# Fitting a helical minibinder to UPF0102 protein HY074_12455

A protein surface that mixes oily side chains, charged groups and exposed backbone poses an awkward chemical problem. A binder has to cover the nonpolar parts while giving any polar group it buries a substitute for the water it loses. The target here, UPF0102 protein HY074_12455 from a Deltaproteobacteria bacterium, spreads such a surface across helices, strands and loops.

Target sequence: MEKKPDLKPGPSTRERGLAAELLVRRHLVAGGFAFIESNFYWKGGELDLIFLDQAGVLVFVEVRSAADDSAWLRYTVSGAKQRRLINTALRYRMIRDFARRLPYRFDMAWVEGTRVEHWKNVLMT

The starting binder, 72 residues long: MSREDREEARRLRRQLRRLTKAAIDRYREAERVGERGSPASQREAERIKNNADEIVYQIADVREKLRELARQ

The predicted pose of the binder on its target:
């Protein structure tokens, strides 16, 4: 008979990340966005959440939270992170043929507790 | 841009709004069906997402027509 695992105190970093992503997904869907998919991975890069906005724009949303980042970091994306996001998004658009011809942008969502702040167009390219 | 081009652009923007709403509705339906969690529900959700993707191809076509009008 297999032993049931004990419940651990507090959620793991991955569990907190998934909870934050779910909050953001619900927030943006309530605001009129359509969720397409999450967690697209390519060669060390990741796109957290992918939506279609009400204007038909493909929106890649990076999710950040107070639990995982300091408050001063919520407004910055390092040059290395920007490059990974852009490269992963280009690969996404090549693999998902419907996305290849859509306009796109990068947004950020900051999660604090259950509150979501959404910042549009955070990469200046 | 001529008056004719402005009228066509307005028609295309209306079409874009209709297609975008249709795609959003289909993606939301796929999400609702997928939340049931069974393998059958997940396969149905994927079919619905593929239908939404087809609408997005139409959105892209309309956007290209709008870009072409802006060049004229």
């Amino acid at each position: 008979m297999e032993k049931k695992p004990d419940l651990k105190p507090g959620p793991s970093t991955r569990e907190r990340g998934l909870a934050a992503e779910l909050l953001v997904r619900r927030h943006l869907v309530a605001g009129g966005f359509a969720f397409i998919e999450s967690n697209f991975y390519w060669k060390g890069g990741e796109l957290d959440l992918i939506f279609l906005d009400q204007a038909g724009v493909l929106v890649f949303v990076e999710v950040r939270s107070a639990a995982d980042d300091s408050a001063w970091l919520r407004y910055t994306v390092s040059g290395a992170k920007q490059r990974r996001l852009i490269n992963t998004a280009l690969r996404y658009r090549m693999i998902r043929d419907f996305a290849r011809r859509l306009p796109y942008r990068f947004d950020m969502a900051w999660v604090e507790g259950t509150r979501v702040e959404h910042w549009k167009n955070v990469l200046m390219t | 841009m001529s008056r004719e081009d402005r009228e066509e652009a307005r028609r295309l923007r209306r079409q874009l709004r209709r297609l975008t709403k249709a795609a959003i509705d289909r993606y939301r339906e796929a999400e609702r069906v997928g939340e049931r969690g069974s393998p059958a529900s997940q396969r149905e959700a994927e079919r619905i997402k593929n239908n939404a993707d087809e609408i997005v191809y139409q959105i892209a076509d309309v956007r290209e027509k709008l870009r072409e009008l802006a060049r004229q």

Every structure and binding outcome below is computed by a predictive model rather than measured. Each design is made from the running best and compared with it. That role first falls to the starting binder, which has no reliably predicted position on the target.

## Side chains along the binder's helices

Do Arg28Lys in the binder's first helix and Lys49Phe in its second together help or harm binding?

Prediction: They harm it. One mutation keeps a positive charge, while the other trades a charge for an aromatic ring. Neither design has a trustworthy placement, so contacts cannot show which mutation matters.

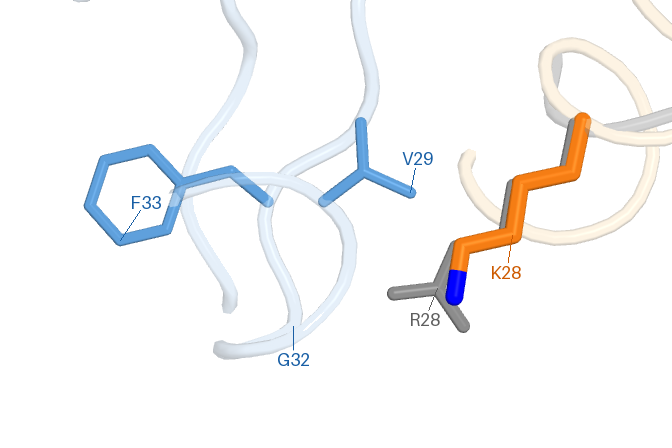
Arg28Lys, with the old side chain in gray, the new one in orange, and target Val29, Gly32 and Phe33 in blue. Each close-up shows one of several predicted models, with close polar atoms joined by dashes; some don't hold up in repeat predictions, and the text doesn't count them.

Does Glu31Arg, in the first helix, make this a better binder?

Prediction: No, a worse one. The mutation reverses a charge, so the target may prefer an acid here, although there is no dependable complex in which to check.

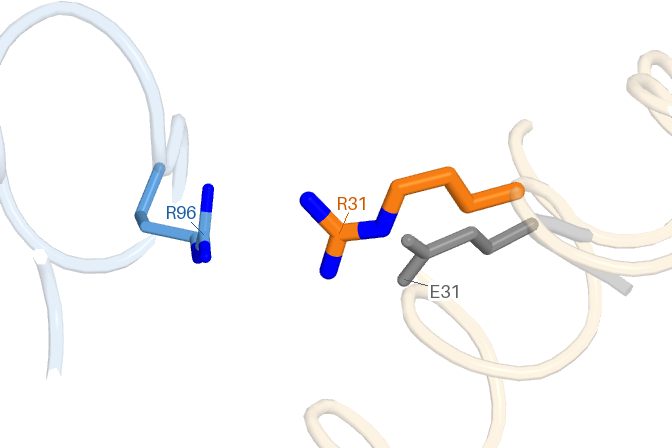
Glu31Arg beside target Arg96, with the old binder overlaid on the new pose.

Does Ile24Asp, also in the first helix, do anything to binding at all?

Prediction: Yes, it weakens it. Aspartate removes nonpolar surface and is a poor helix former. Either effect could contribute, but the binder's position remains uncertain.

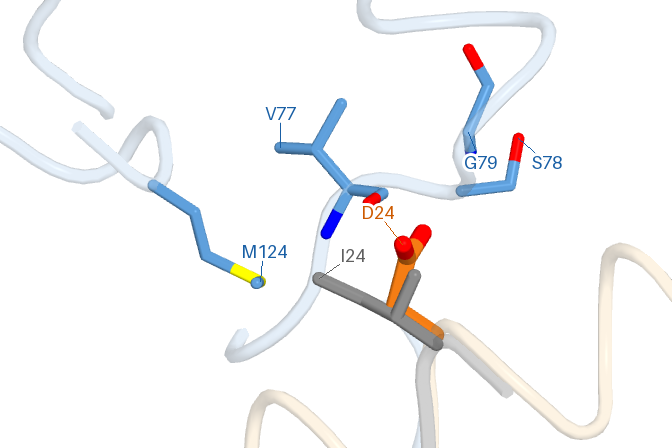
Ile24Asp with target Val77, Ser78, Gly79 and Met124, the old binder superimposed on the new pose.

Do the first-helix mutations Ile24Phe and Tyr27Phe leave affinity intact?

Prediction: No, affinity drops. Position 24 gains a bulky ring while position 27 loses a hydroxyl. They change together in an unresolved complex, so the loss cannot be assigned to either.

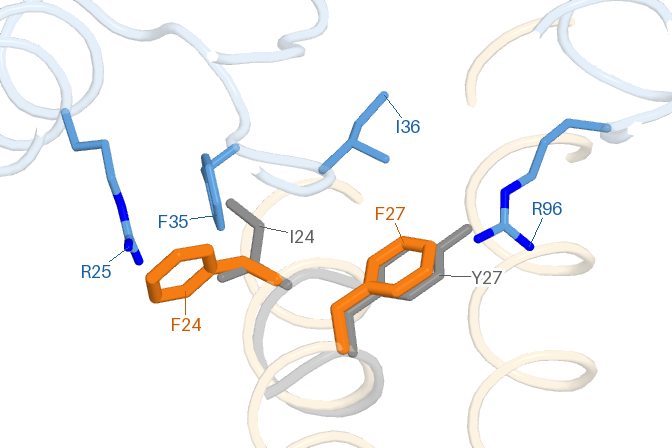
Ile24Phe and Tyr27Phe with target Arg25, Phe35, Ile36 and Arg96, the old binder overlaid on the new pose.

Is there any binding penalty from Ile59Lys in the second helix?

Prediction: Yes, a penalty. Replacing a branched hydrocarbon with a charged chain could disturb packing within the binder or against the target, but no reliable contacts tell these apart.

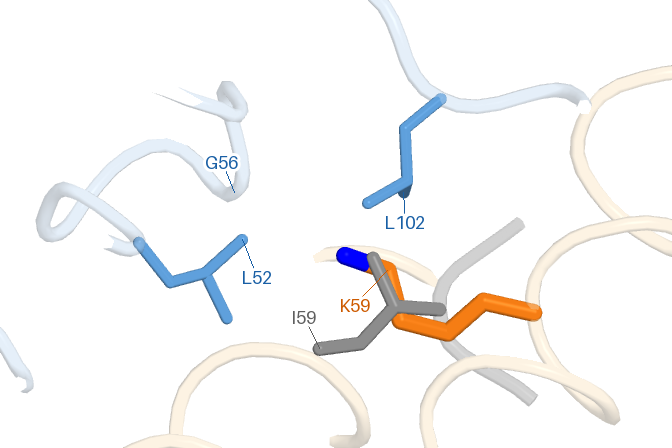
Ile59Lys with target Leu52, Gly56 and Leu102.

Does the second-helix variant Lys49Met bind more tightly or more loosely than the running best?

Prediction: More loosely. Methionine keeps much of lysine's reach but lacks its amine. The design containing Lys49Phe also loses, which suggests a use for that amine, though neither variant settles convincingly on the target.

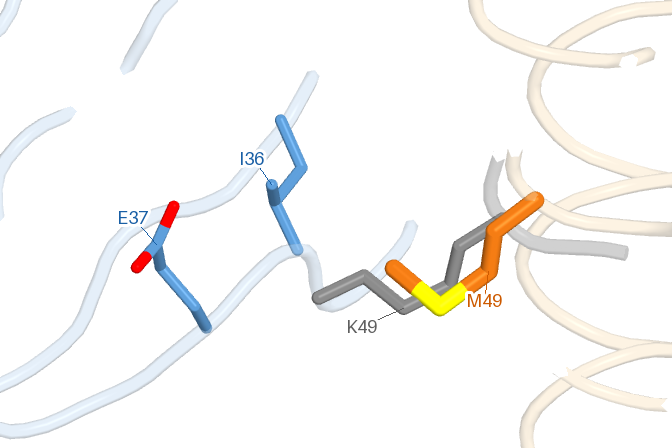
Lys49Met with target Ile36 and Glu37.

## Binder positions 20 and 27

Does Tyr27Trp, in the first helix, help or harm binding?

Prediction: It harms it. Tryptophan is still aromatic, but its larger ring system may be harder to accommodate. With the placement unresolved, that is only an inference.

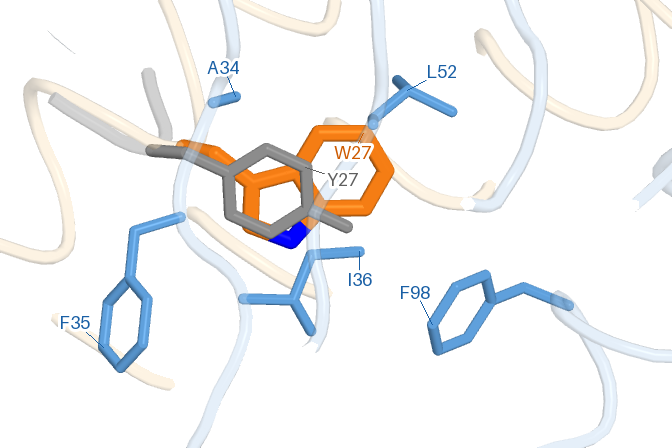
Tyr27Trp with target Ala34, Phe35, Ile36, Leu52 and Phe98.

Do Thr20Phe in the first helix and Lys49Met in the second make a better binder?

Prediction: No, a worse one. Lys49Met already loses alone, and a large ring at position 20 fails to rescue it. No credible interface emerges to reveal what the phenylalanine itself does.

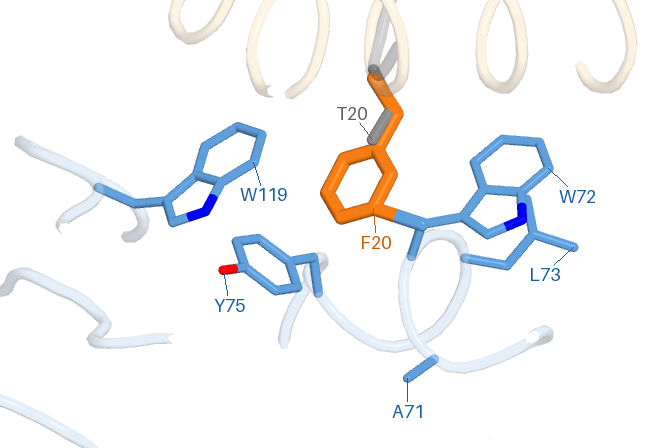
Thr20Phe with target Trp72, Leu73, Tyr75 and Trp119, the old binder superimposed on the new pose.

Does Tyr27Glu do anything to binding?

Prediction: Yes, it weakens it. An acid replaces the broad aromatic face, perhaps removing useful packing surface, although the contacts are again too uncertain to say. The starting binder remains the running best.

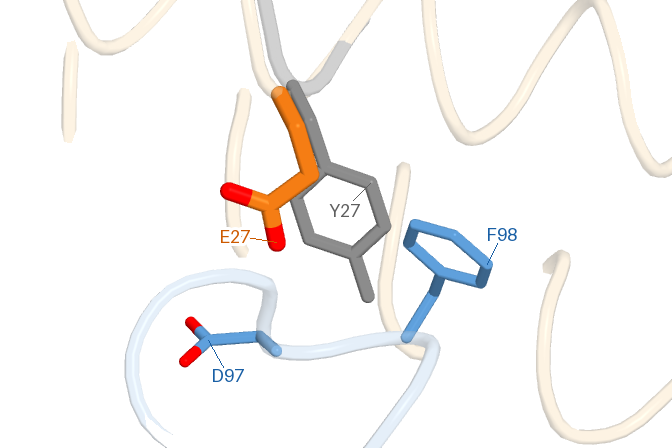
Tyr27Glu with target Asp97 and Phe98, the old binder overlaid on the new pose.

Does Thr20Val leave affinity unchanged?

Prediction: No, affinity increases. The binder now takes a well-defined position, with Val20 resting against target Gln54, Ala55 and Gly56, where a loop runs into a strand. Valine has nearly threonine's shape, with a methyl in place of the hydroxyl, so it probably covers this turn without the cost of burying a polar group. Thr20Val is carried forward.

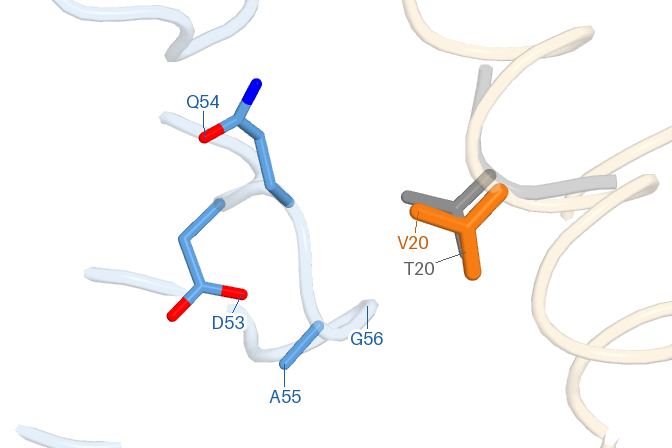
Thr20Val with target Asp53, Gln54, Ala55 and Gly56.

## The target's strands and the stretch around Phe98

Is there any binding penalty from Asp53Glu in the binder's second helix?

Prediction: None; it brings a large gain. Both acids lie against target Phe98, but glutamate is longer by a methylene. Elsewhere, binder Tyr57 gains a hydrogen bond to the backbone of target Phe98, while binder Lys49 loses its bond to the backbone of target Ile36. The extra reach, and glutamate's greater tendency to form helices, may seat this helix better. Asp53Glu joins the running best.

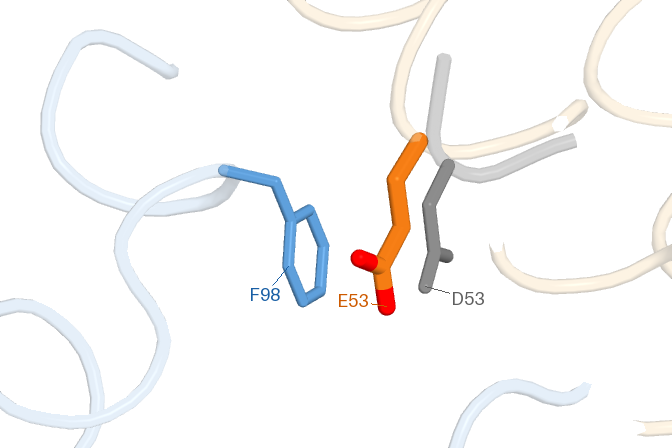
Asp53Glu beside target Phe98.

Does the first-helix variant Tyr27Met bind more tightly or more loosely than the running best?

Prediction: Far more loosely. Tyr27 sits against target Ala34 and Ile36 on a strand, whereas with methionine the binder can no longer be placed reliably. Since tryptophan and glutamate also lose here, in the starting binder, the site seems to prefer a flat ring of about tyrosine's size.

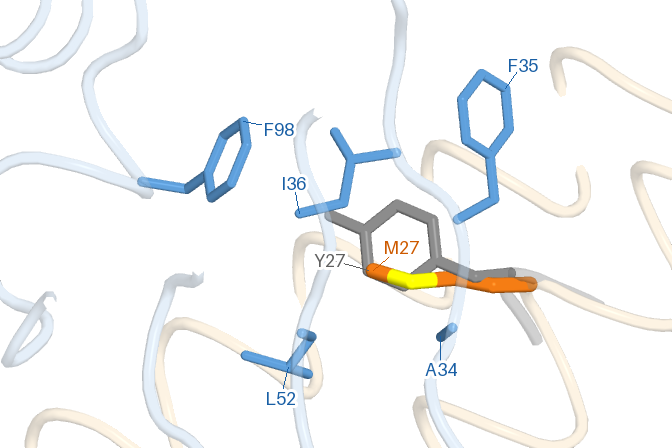
Tyr27Met with target Ala34, Phe35, Ile36, Leu52 and Phe98.

Do Ala23Leu and Glu31Gln, both in the first helix, help or harm binding?

Prediction: They harm it greatly. In the running best, Ala23 only grazes target Leu52, while Glu31 leans on target Phe35 and forms a salt bridge with target Arg25. The variant has no clear docking position. Leucine may crowd the interface, and neutral glutamine cannot keep the salt bridge, but this design does not separate those costs.

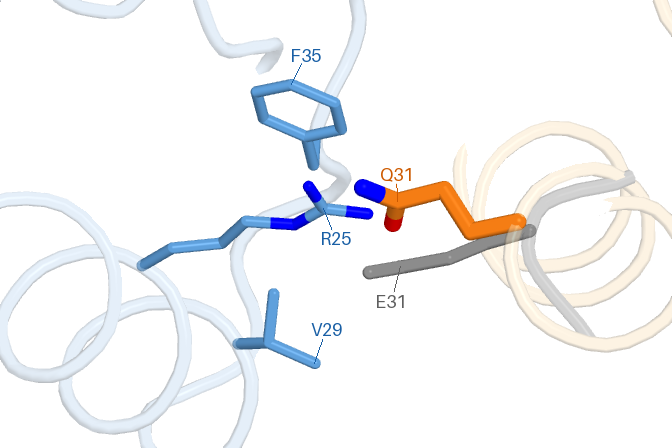
Glu31Gln with target Arg25, Val29 and Phe35, the variant overlaid on the earlier design's pose.

Does Ala60Met, in the second helix, make this a better binder?

Prediction: No, a much worse one. Methionine touches target Arg101 just as alanine does, but its neighbours suffer. Binder Tyr57 loses its packing against target Asp97 and its hydrogen bond to the Phe98 backbone, and binder Asp61 loses its salt bridge with target Arg101. The longer side chain plausibly acts as a wedge between surfaces that need to sit close.

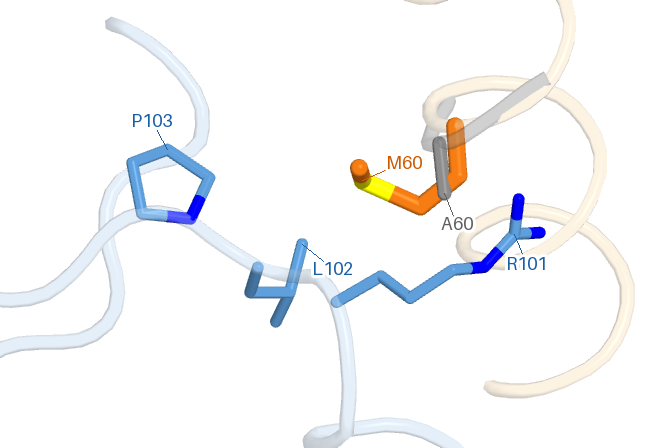
Ala60Met with target Arg101, Leu102 and Pro103.

Do Tyr27Phe and Arg28Asn, together in the first helix, do anything to binding?

Prediction: Yes, they strengthen it. Phe27 keeps tyrosine's contacts with target Ala34 and Ile36, so the hydroxyl appears dispensable. Arg28 touches target Gly32 and hydrogen-bonds to the backbone of target Val29 and Phe33, whereas the shorter Asn28 lies against Ala34. Binder Lys49 also regains its bond to the backbone of target Ile36.

The pair may fit the strand more snugly, but neither mutation is tested alone, and Tyr27Phe also appears in an earlier losing design. Both are carried forward.

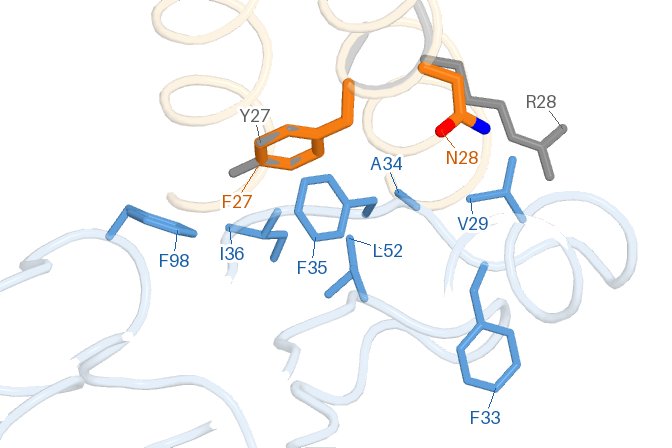
Tyr27Phe and Arg28Asn with target Val29, Phe33, Ala34, Phe35, Ile36, Leu52 and Phe98.

## The target's loops and its Arg25 helix

Does Arg63His, in the binder's second helix, leave affinity intact?

Prediction: Yes, it is about the same. Histidine preserves arginine's hydrogen bonds to the backbone of target Ala55 and Gly56, along with its contact with target Pro103. Packing against Gly56 goes, as does the contact between binder Val20 and target Ala55. The retained interactions may be the ones that matter most. The running best keeps Arg63.

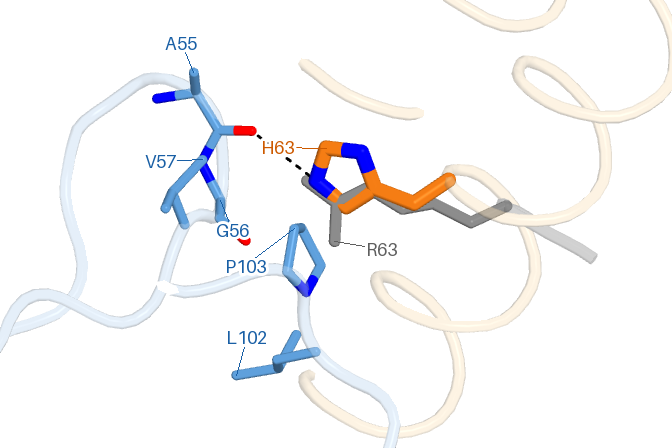
Arg63His with target Ala55, Gly56, Val57, Leu102 and Pro103.

Is there any binding penalty from Glu35Trp in the binder's first helix?

Prediction: None to speak of, and no bonus either. Glutamate and tryptophan each merely brush target Arg25, so this position probably lies too far out for even a drastic change of chemistry to register. The running best keeps Glu35.

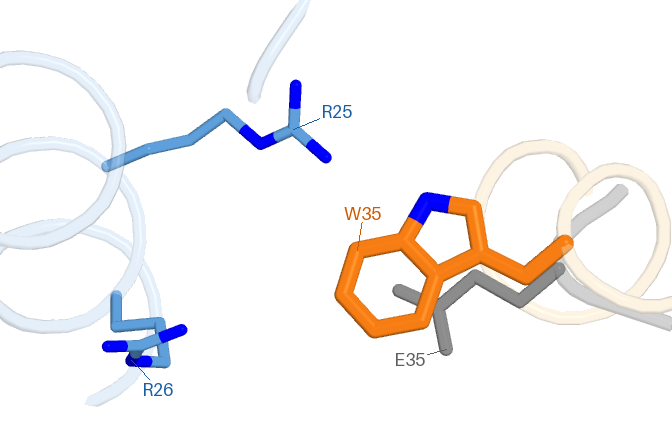
Glu35Trp with target Arg25 and Arg26.

## The interface as a whole

The best design overall combines Thr20Val, Tyr27Phe, Arg28Asn and Asp53Glu, and it is predicted to bind far better than the starting binder, with a well-defined interface.

Its sequence: MSREDREEARRLRRQLRRLVKAAIDRFNEAERVGERGSPASQREAERIKNNAEEIVYQIADVREKLRELARQ

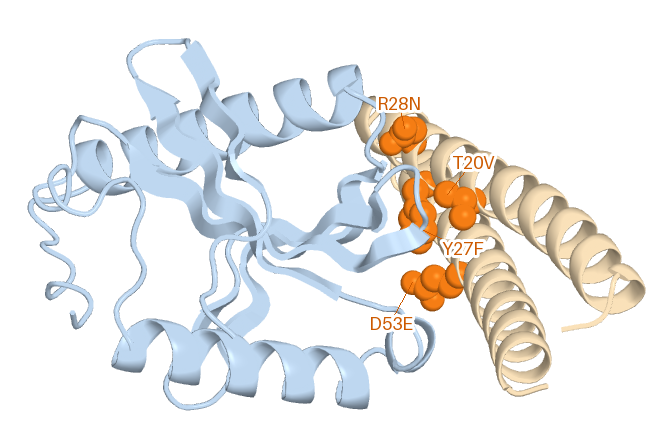
The whole final complex, with the target in pale blue, the binder in pale orange, and the side chains that differ from the start as orange spheres.

On the binder's first helix, the predictions favor nonpolar side chains of matched size: a compact valine at 20 against the target's Gln54 to Gly56 turn, isoleucine at 24 against target Ala34 and Gln54, and a six-membered aromatic ring at 27 over target Ala34 and Ile36. Asparagine at 28 is supported only in combination with Phe27. An acid at 31 pairs with target Arg25.

On the second helix, they favor glutamate over aspartate at 53, against target Phe98, and a small residue at 60. That alanine appears to let binder Tyr57 hydrogen-bond to target Asp97 and the Phe98 backbone, and binder Asp61 pair with target Arg101. Binder Val56, never varied, covers target Phe98 and Leu102. Exposed target backbone is met by hydrogen-bonding side chains, with lysine at 49 and either arginine or histidine at 63.

The predictions argue against extra bulk at binder position 60, a positive charge at 31, aspartate at 24, lysine at 59, a nonpolar replacement at 49, and an oversized, flexible or acidic side chain at 27. What they favor is a close fit over the target's nonpolar patches, with the surrounding charges and backbone kept within reach of polar partners.